Designing a nanobody against a Bacillaceae M15C peptidase

The target is a peptidase M15C domain-containing protein from Bacillaceae.

Target sequence, possibly one domain of the protein: MAIKLQTLLNSADECMGSGMNPIVKETMLEVVKLAYEEGIMVRITLGHRSFSQQAQLYGHGRTDKSKPIVTYAKPGQSLYNYGLAVDFVIVGDDGRRAMWTDDKKWTRVAVIAKSLGFVWGGDFSLFKDIPHLEMTGGLSIRNLQQGWRPRLISRIRDQKEDGQ

Starting nanobody: QVQLQESGGGLVQAGGSLRLSCAASGRTDGRLTMAWFRQTPGKEREFVAAINMFFGSTLYADSVKGRLTISRGNAKNTVSLQMNVLKPDDTAVYYCAAFLLINGLIYTYWGQGTQVTVSS

A model of the two together, with the target as the first chain:
């Protein structure tokens, strides 16, 4: 039985949470929709991660030595802390099993996402992060820590009256 | 979790070649990045080479570029390091590493290491 689009959209919205940049969230929901229309089932596995959640994870292998180190990003050093990044996974038709071996579907979702303004971690030069999508508006982590925030524009509602 | 087994270390004369191998087992999927690091006594582990197991893309430390080649093996979750034109400076314990990325987090696994000794 194929999972319904609305079920995927509802779970994606919930996973991303209210801490997401609103343009990033709405754009990612459009990616899920467009992928679904091509027979590709996408789930979101990570959206906004709070500063306090980042602090707890940073404490692994440091203040909590019973756990391994899992990140080098302090609170405020991760794009997920600003709602500017999401992780996705491709799942089977019933929405239950991750499908890591279908690189054509993964690259197709990435093409859709990039057409809407995302940068894909699979295009990184070294440590490729295949599930990772981000939209920073050209700001660095240092810029964000200084209080700068991007002025993102929805490509879903991109007005075509000026020919662009 | 993920377990790593290296093989192929040994003694070789300068200018010679050696091929290291590493097999990953346990709960692995297409998300692994596998790598080689090396360490001499009293120093930090030094990055040598990495390969993304999903796409096959590679990275090399500048000190080994052109002489060492990382590649995926025929068996699942196996990598090798072809080491050519070896120098005494390449003498070290070589460690296989695996990195599993989950939700922006990096889980790191290490092998036991294999000794490479290059004599002059």

The site on the target is largely loops, including Val70, Trp100 and Ser125 through Pro131, with strand residues such as Thr45 and Asp87 and helical residues such as Asp103 and Trp106. Numbering runs sequentially along each chain, not by an antibody scheme, and residues belong to the nanobody unless marked as the target's. All structures and outcomes here are computational predictions, assessed at the interface, rather than measurements.

1. The first candidate makes Ser57→Thr in CDR2, where serine only grazes target Lys128. It ranks higher than the starting design and becomes the current lead. Threonine rests against that lysine, probably because its extra methyl group meets the lysine's hydrocarbon stem.

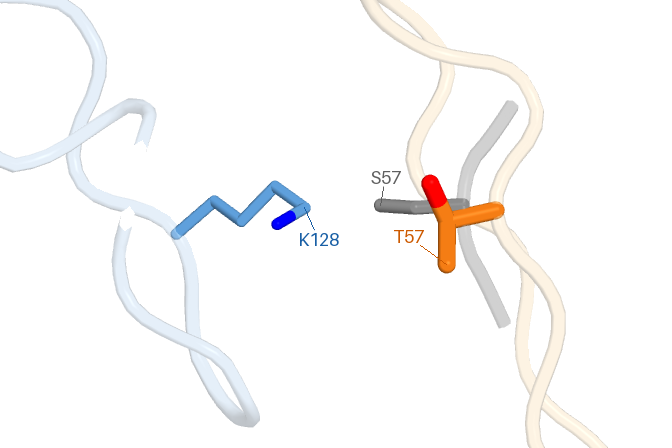
Ser57→Thr beside target Lys128, with the old side chain gray, the new one orange and the target blue. The close-ups each come from a single predicted structure, whose polar contacts are dashed; the text counts only contacts that most of the models share.

2. Gly30→Leu/Phe54→Ile/Leu101→Asn spans all three CDRs. Gly30 brushes target Trp100, Phe54 lies against target Asp103, Trp106 and Ile130, and Leu101 meets target Asp129. The candidate scores far below the lead and has no reliable placement on the target. Losing the aromatic ring at 54 may matter, but the three effects cannot be separated.

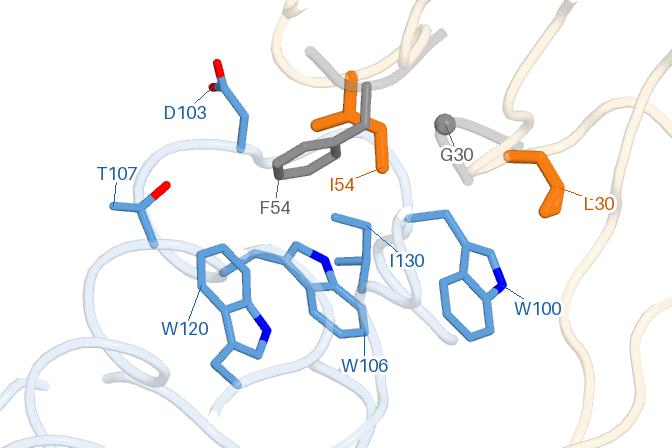
Phe54→Ile/Gly30→Leu with target Trp100, Asp103, Trp106 and Ile130.

3. In Arg31→Phe/Phe99→Tyr/Gly104→Leu, the CDR1 arginine being replaced contacts target Trp100, while in CDR3 Phe99 meets target Phe127 and Gly104 skims target Tyr80 and Asp87. This combination ranks much lower. Its pose is uncertain, though one possibility is that leucine needs more room than the glycine position offers.

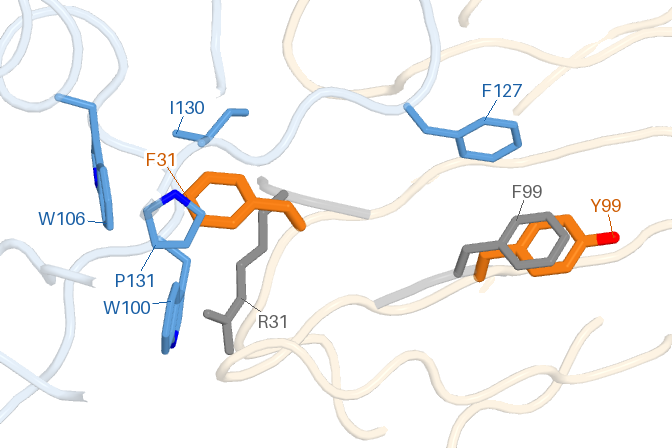
Arg31→Phe/Phe99→Tyr with target Trp100 and Phe127.

4. Next comes Phe54→Leu/Asn103→Gly/Ile106→Pro. Phe54 sits against target Trp106 and its neighbors. In CDR3, Asn103 hydrogen-bonds to target Thr45, touches target Leu46, and bonds through its backbone to target Arg49 and Asp87; Ile106 shares a backbone hydrogen bond with target Val70. The set is computed to be strongly unfavorable, leaving no dependable pose. Glycine lacks asparagine's side-chain amide and proline has no backbone NH, so lost hydrogen bonds are a plausible cause.

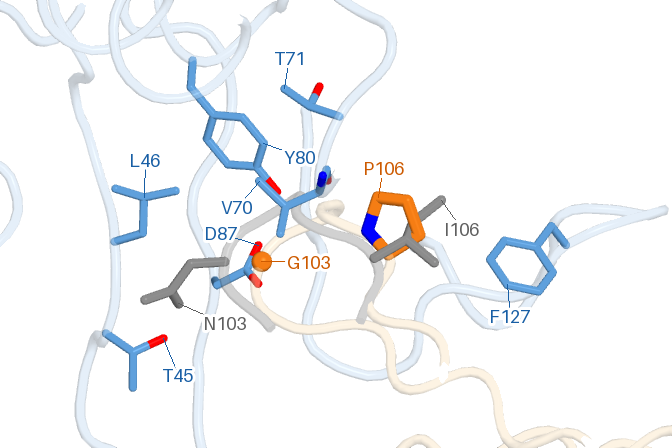
Asn103→Gly/Ile106→Pro overlaid on the lead's pose, near target Thr45, Val70 and Asp87.

5. Gly104→Ser/Leu105→Pro/Tyr107→Asp stays within CDR3. Gly104 lightly touches target Tyr80 and Asp87, Leu105 nestles among target Leu57, Val70 and Thr71, and Tyr107 leans on the same valine. The candidate comes out far behind in the prediction and cannot be placed with confidence. Proline and aspartate probably cover this largely nonpolar patch poorly.

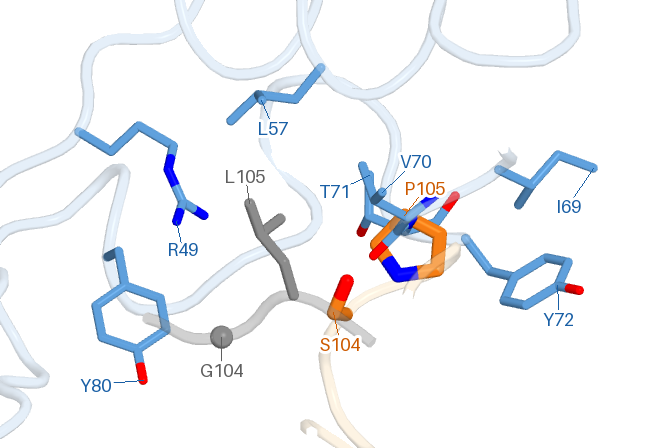
Leu105→Pro/Gly104→Ser overlaid on the lead's pose, near target Leu57, Val70 and Tyr80.

6. Asn103→Asp/Leu105→Ile/Ile106→Arg alters the asparagine bonded to target Thr45 and two residues that meet target Val70. It ranks far lower, with its position unresolved. Aspartate resembles asparagine in shape, but its side chain cannot donate a hydrogen bond, and its charge may be repelled by target Asp87.

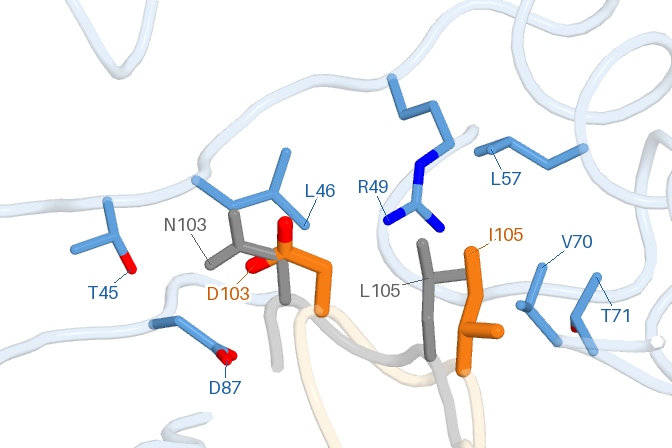
Asn103→Asp/Leu105→Ile overlaid on the lead's pose, near target Thr45, Leu57, Val70 and Asp87.

7. Phe54→Leu/Asn103→Tyr/Gly104→Lys replaces the ring against target Trp106, the amide at target Thr45 and the glycine near target Tyr80. The result scores far below the lead, and no trustworthy pose emerges. Two large side chains may crowd a stretch of CDR3 whose backbone approaches the target closely.

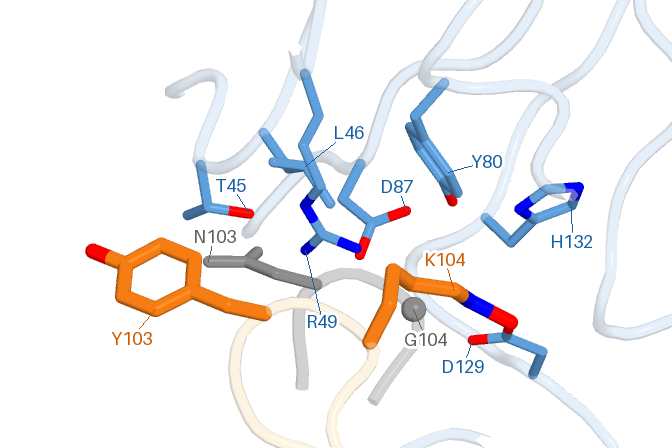
Gly104→Lys/Asn103→Tyr with target Thr45, Arg49, Tyr80 and Asp87.

8. With Arg31→Leu/Leu101→Phe/Gly104→Leu, the old residues touch target Trp100, target Asp129 and, faintly, target Tyr80 and Asp87, respectively. The changes are computed to be very unfavorable. The predicted complex is too uncertain to show new contacts, but added bulk in CDR3 is again a possible cause.

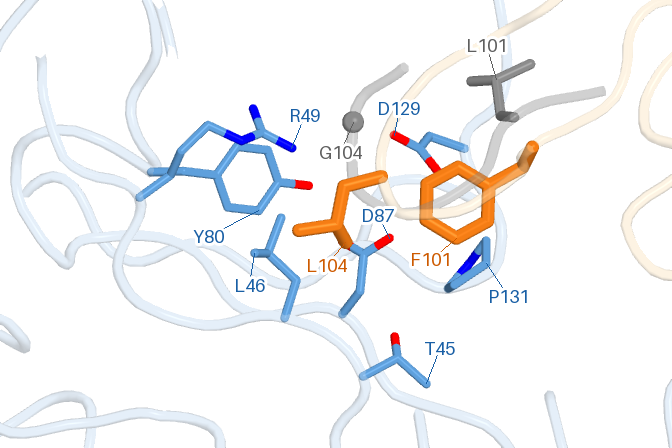
Leu101→Phe/Gly104→Leu overlaid on the lead's pose, near target Tyr80, Asp87 and Asp129.

9. Arg31→Glu/Asn103→Phe/Leu105→Ala involves the contacts with target Trp100, Thr45 and Val70, in that order. It comes out well behind in the prediction, without a settled pose. Charge reversal, a missing amide and a smaller hydrophobic side chain could each contribute to the large drop.

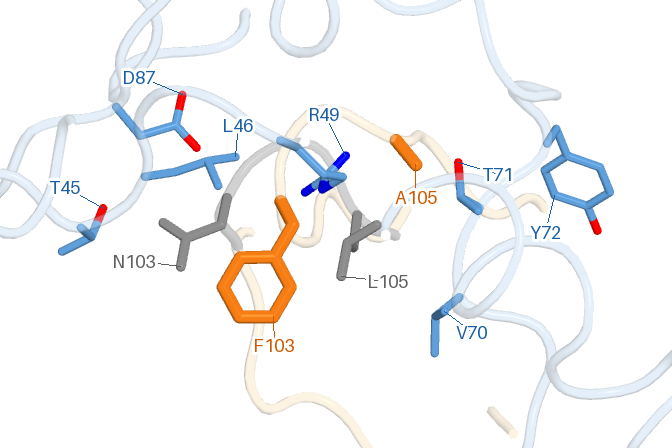
Asn103→Phe/Leu105→Ala with target Thr45, Leu46, Val70 and Thr71.

10. Thr33→Phe/Asn103→Asp/Gly104→Ala changes a CDR1 threonine lying against target Phe127, along with the CDR3 pair beside target Thr45 and Asp87. The candidate ranks much lower and finds no convincing placement. Disturbing that pair is a likely reason, so this says little about position 33 alone.

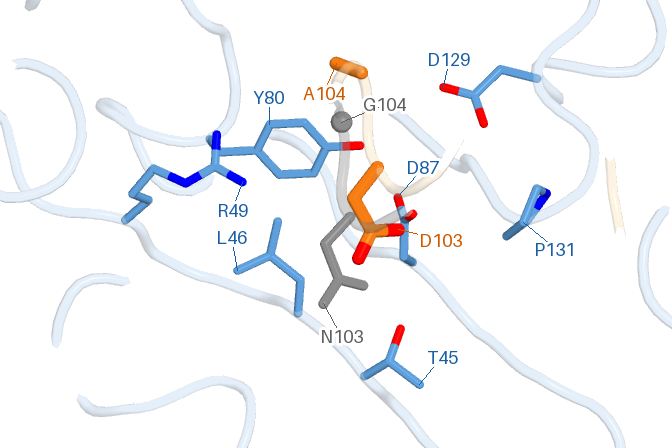
Asn103→Asp/Gly104→Ala overlaid on the lead's pose, near target Thr45, Arg49 and Asp87.

11. Gly30→Lys/Phe54→Trp/Leu101→Ile replaces the glycine grazing target Trp100, the ring against target Asp103, Trp106 and Ile130, and the leucine at target Asp129. It scores above the current lead, and all three changes are carried forward with Thr57. Lys30 forms a salt bridge with target Asp103, Trp54 keeps phenylalanine's partners, and Ile101 adds target Phe127, although Phe55 loses contact with target Trp120. Candidate 2 alters the same positions, and the contrast suggests that a complementary charge, a broad ring and an aliphatic side chain suit them as a group.

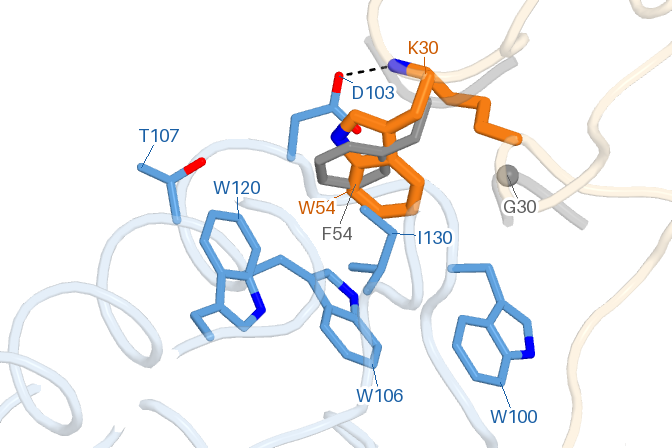
Phe54→Trp/Gly30→Lys with target Trp100, Asp103, Trp106 and Ile130.

12. In Met53→Arg/Thr57→Trp/Leu100→Arg, neither Met53 in CDR2 nor Leu100 in CDR3 has a consistent target contact, and Thr57 now only brushes target Lys128. The candidate comes out ahead in the prediction and becomes the current lead. Trp57 lies against target Phe127 and Lys128, while neither arginine gains a steady partner. Elsewhere, framework Phe47 reaches target Phe127, Trp54 trades target Asp103 for target Pro131, and Phe55 picks up that aspartate; Asp29 loses target Trp100 and Arg31 loses target Pro131. Fuller burial of the target's phenylalanine may explain the gain, though the arginines could act indirectly.

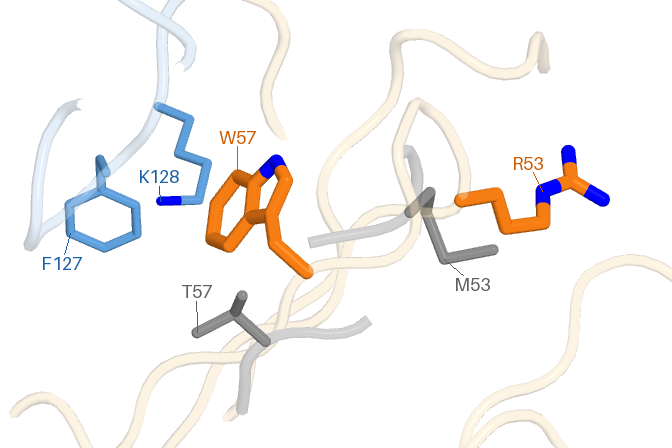
Thr57→Trp/Met53→Arg with target Phe127 and Lys128.

13. Leu59→Met/Asn103→Asp/Ile106→Asn changes a CDR2 leucine touching target Leu126 and Phe127, plus the residues hydrogen-bonded to target Thr45 and Val70. It is computed to be strongly unfavorable, and its pose is unreliable. As in candidates 6 and 10, aspartate may be a poor substitute for the neutral amide at 103.

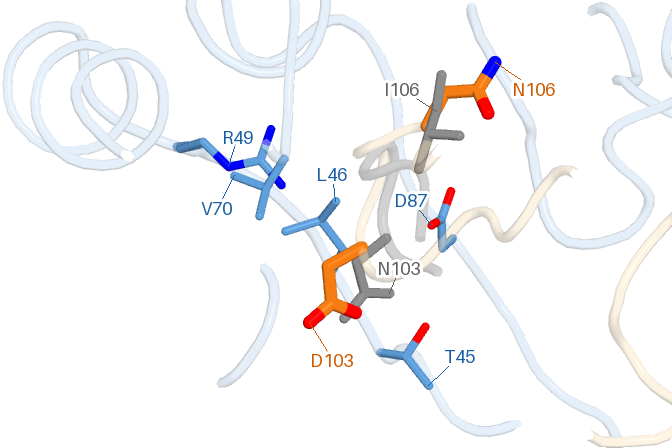
Asn103→Asp/Ile106→Asn with target Thr45, Arg49, Val70 and Asp87.

14. Phe55→Arg replaces a CDR2 ring that contacts target Asp103, Trp106, Trp120 and Ile130. It scores far below the lead. Arginine makes a hydrogen bond to target Thr107 in place of that packing. Trp54 regains target Asp103 but loses target Trp100 and Pro131, and Leu59 loses target Phe127. Here the cost belongs to a single change: a polar bond apparently cannot make up for a ring on this mostly hydrophobic surface.

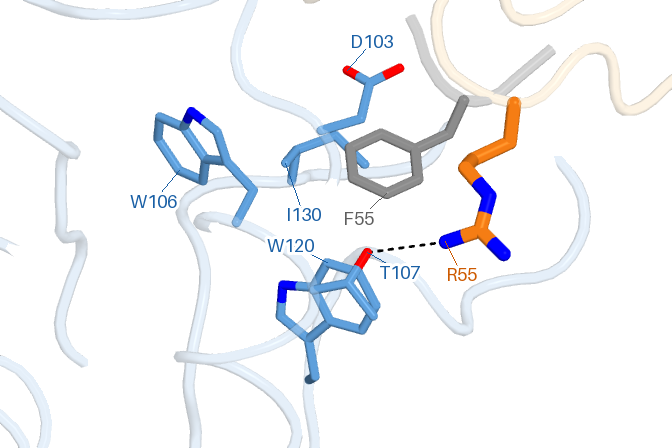
Phe55→Arg with target Asp103, Trp106, Thr107, Trp120 and Ile130.

15. Arg31→Gly/Phe55→Trp/Leu105→Trp alters the arginine on target Trp100, the ring beside target Trp120 and the leucine among target Leu57, Val70 and Thr71. It ranks far lower, with no clear placement. The tryptophans may overfill their sites, and removing the arginine may add to the cost.

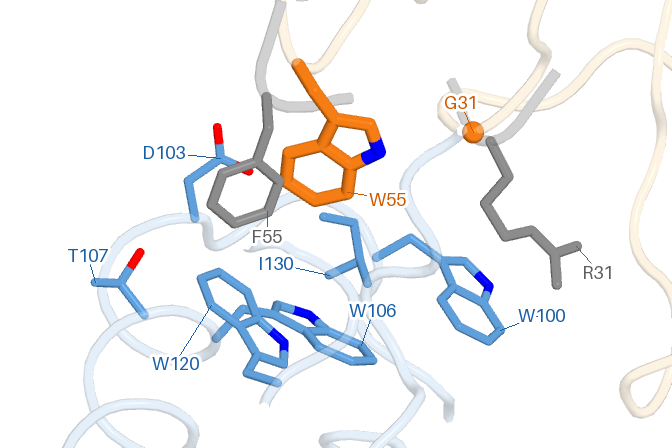
Phe55→Trp/Arg31→Gly overlaid on the lead's pose, near target Trp100, Trp106 and Trp120.

The best design overall is candidate 12, which carries Gly30→Lys/Met53→Arg/Phe54→Trp/Ser57→Trp/Leu100→Arg/Leu101→Ile relative to the start. It ranks far higher than the starting nanobody, and its interface is predicted with confidence.

Final sequence: QVQLQESGGGLVQAGGSLRLSCAASGRTDKRLTMAWFRQTPGKEREFVAAINRWFGWTLYADSVKGRLTISRGNAKNTVSLQMNVLKPDDTAVYYCAAFRIINGLIYTYWGQGTQVTVSS

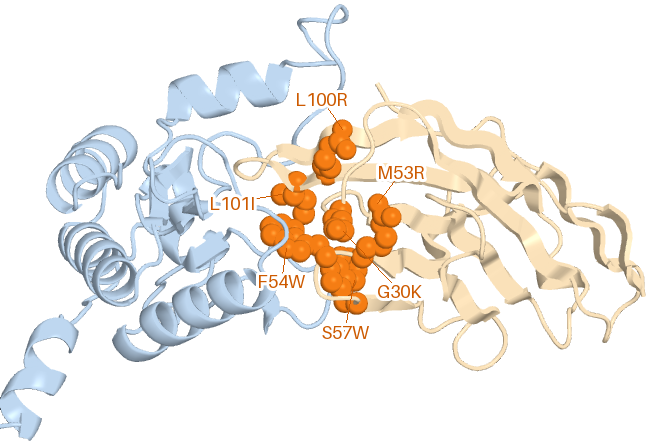
The final complex, with the target pale blue, the nanobody pale orange and side chains that differ from the start as orange spheres.

The predictions favor an aromatic CDR2. Trp54 and Phe55 cover the patch around target Trp106 and Ile130, and Trp54 also hydrogen-bonds to the backbone of target Trp100. Phe47, Trp57, Leu59 and Phe99 gather hydrophobic side chains around target Phe127, with aliphatic Ile101 at target Asp129. In CDR1, Arg31 stays on target Trp100, while Lys30 ends up against target Thr101, so its earlier salt bridge is not a fixed feature.

In CDR3, they favor a neutral amide at 103 for target Thr45, glycine at 104, leucine at 105 and tyrosine at 107, with backbone hydrogen bonds to target Arg49, Asp87 and Val70 intact. The clearest change to avoid is arginine at 55. Every candidate that replaces Arg31, puts an aliphatic residue at 54 or alters positions 103 through 106 also ranks far lower, although those changes always come in combinations and their individual costs remain uncertain.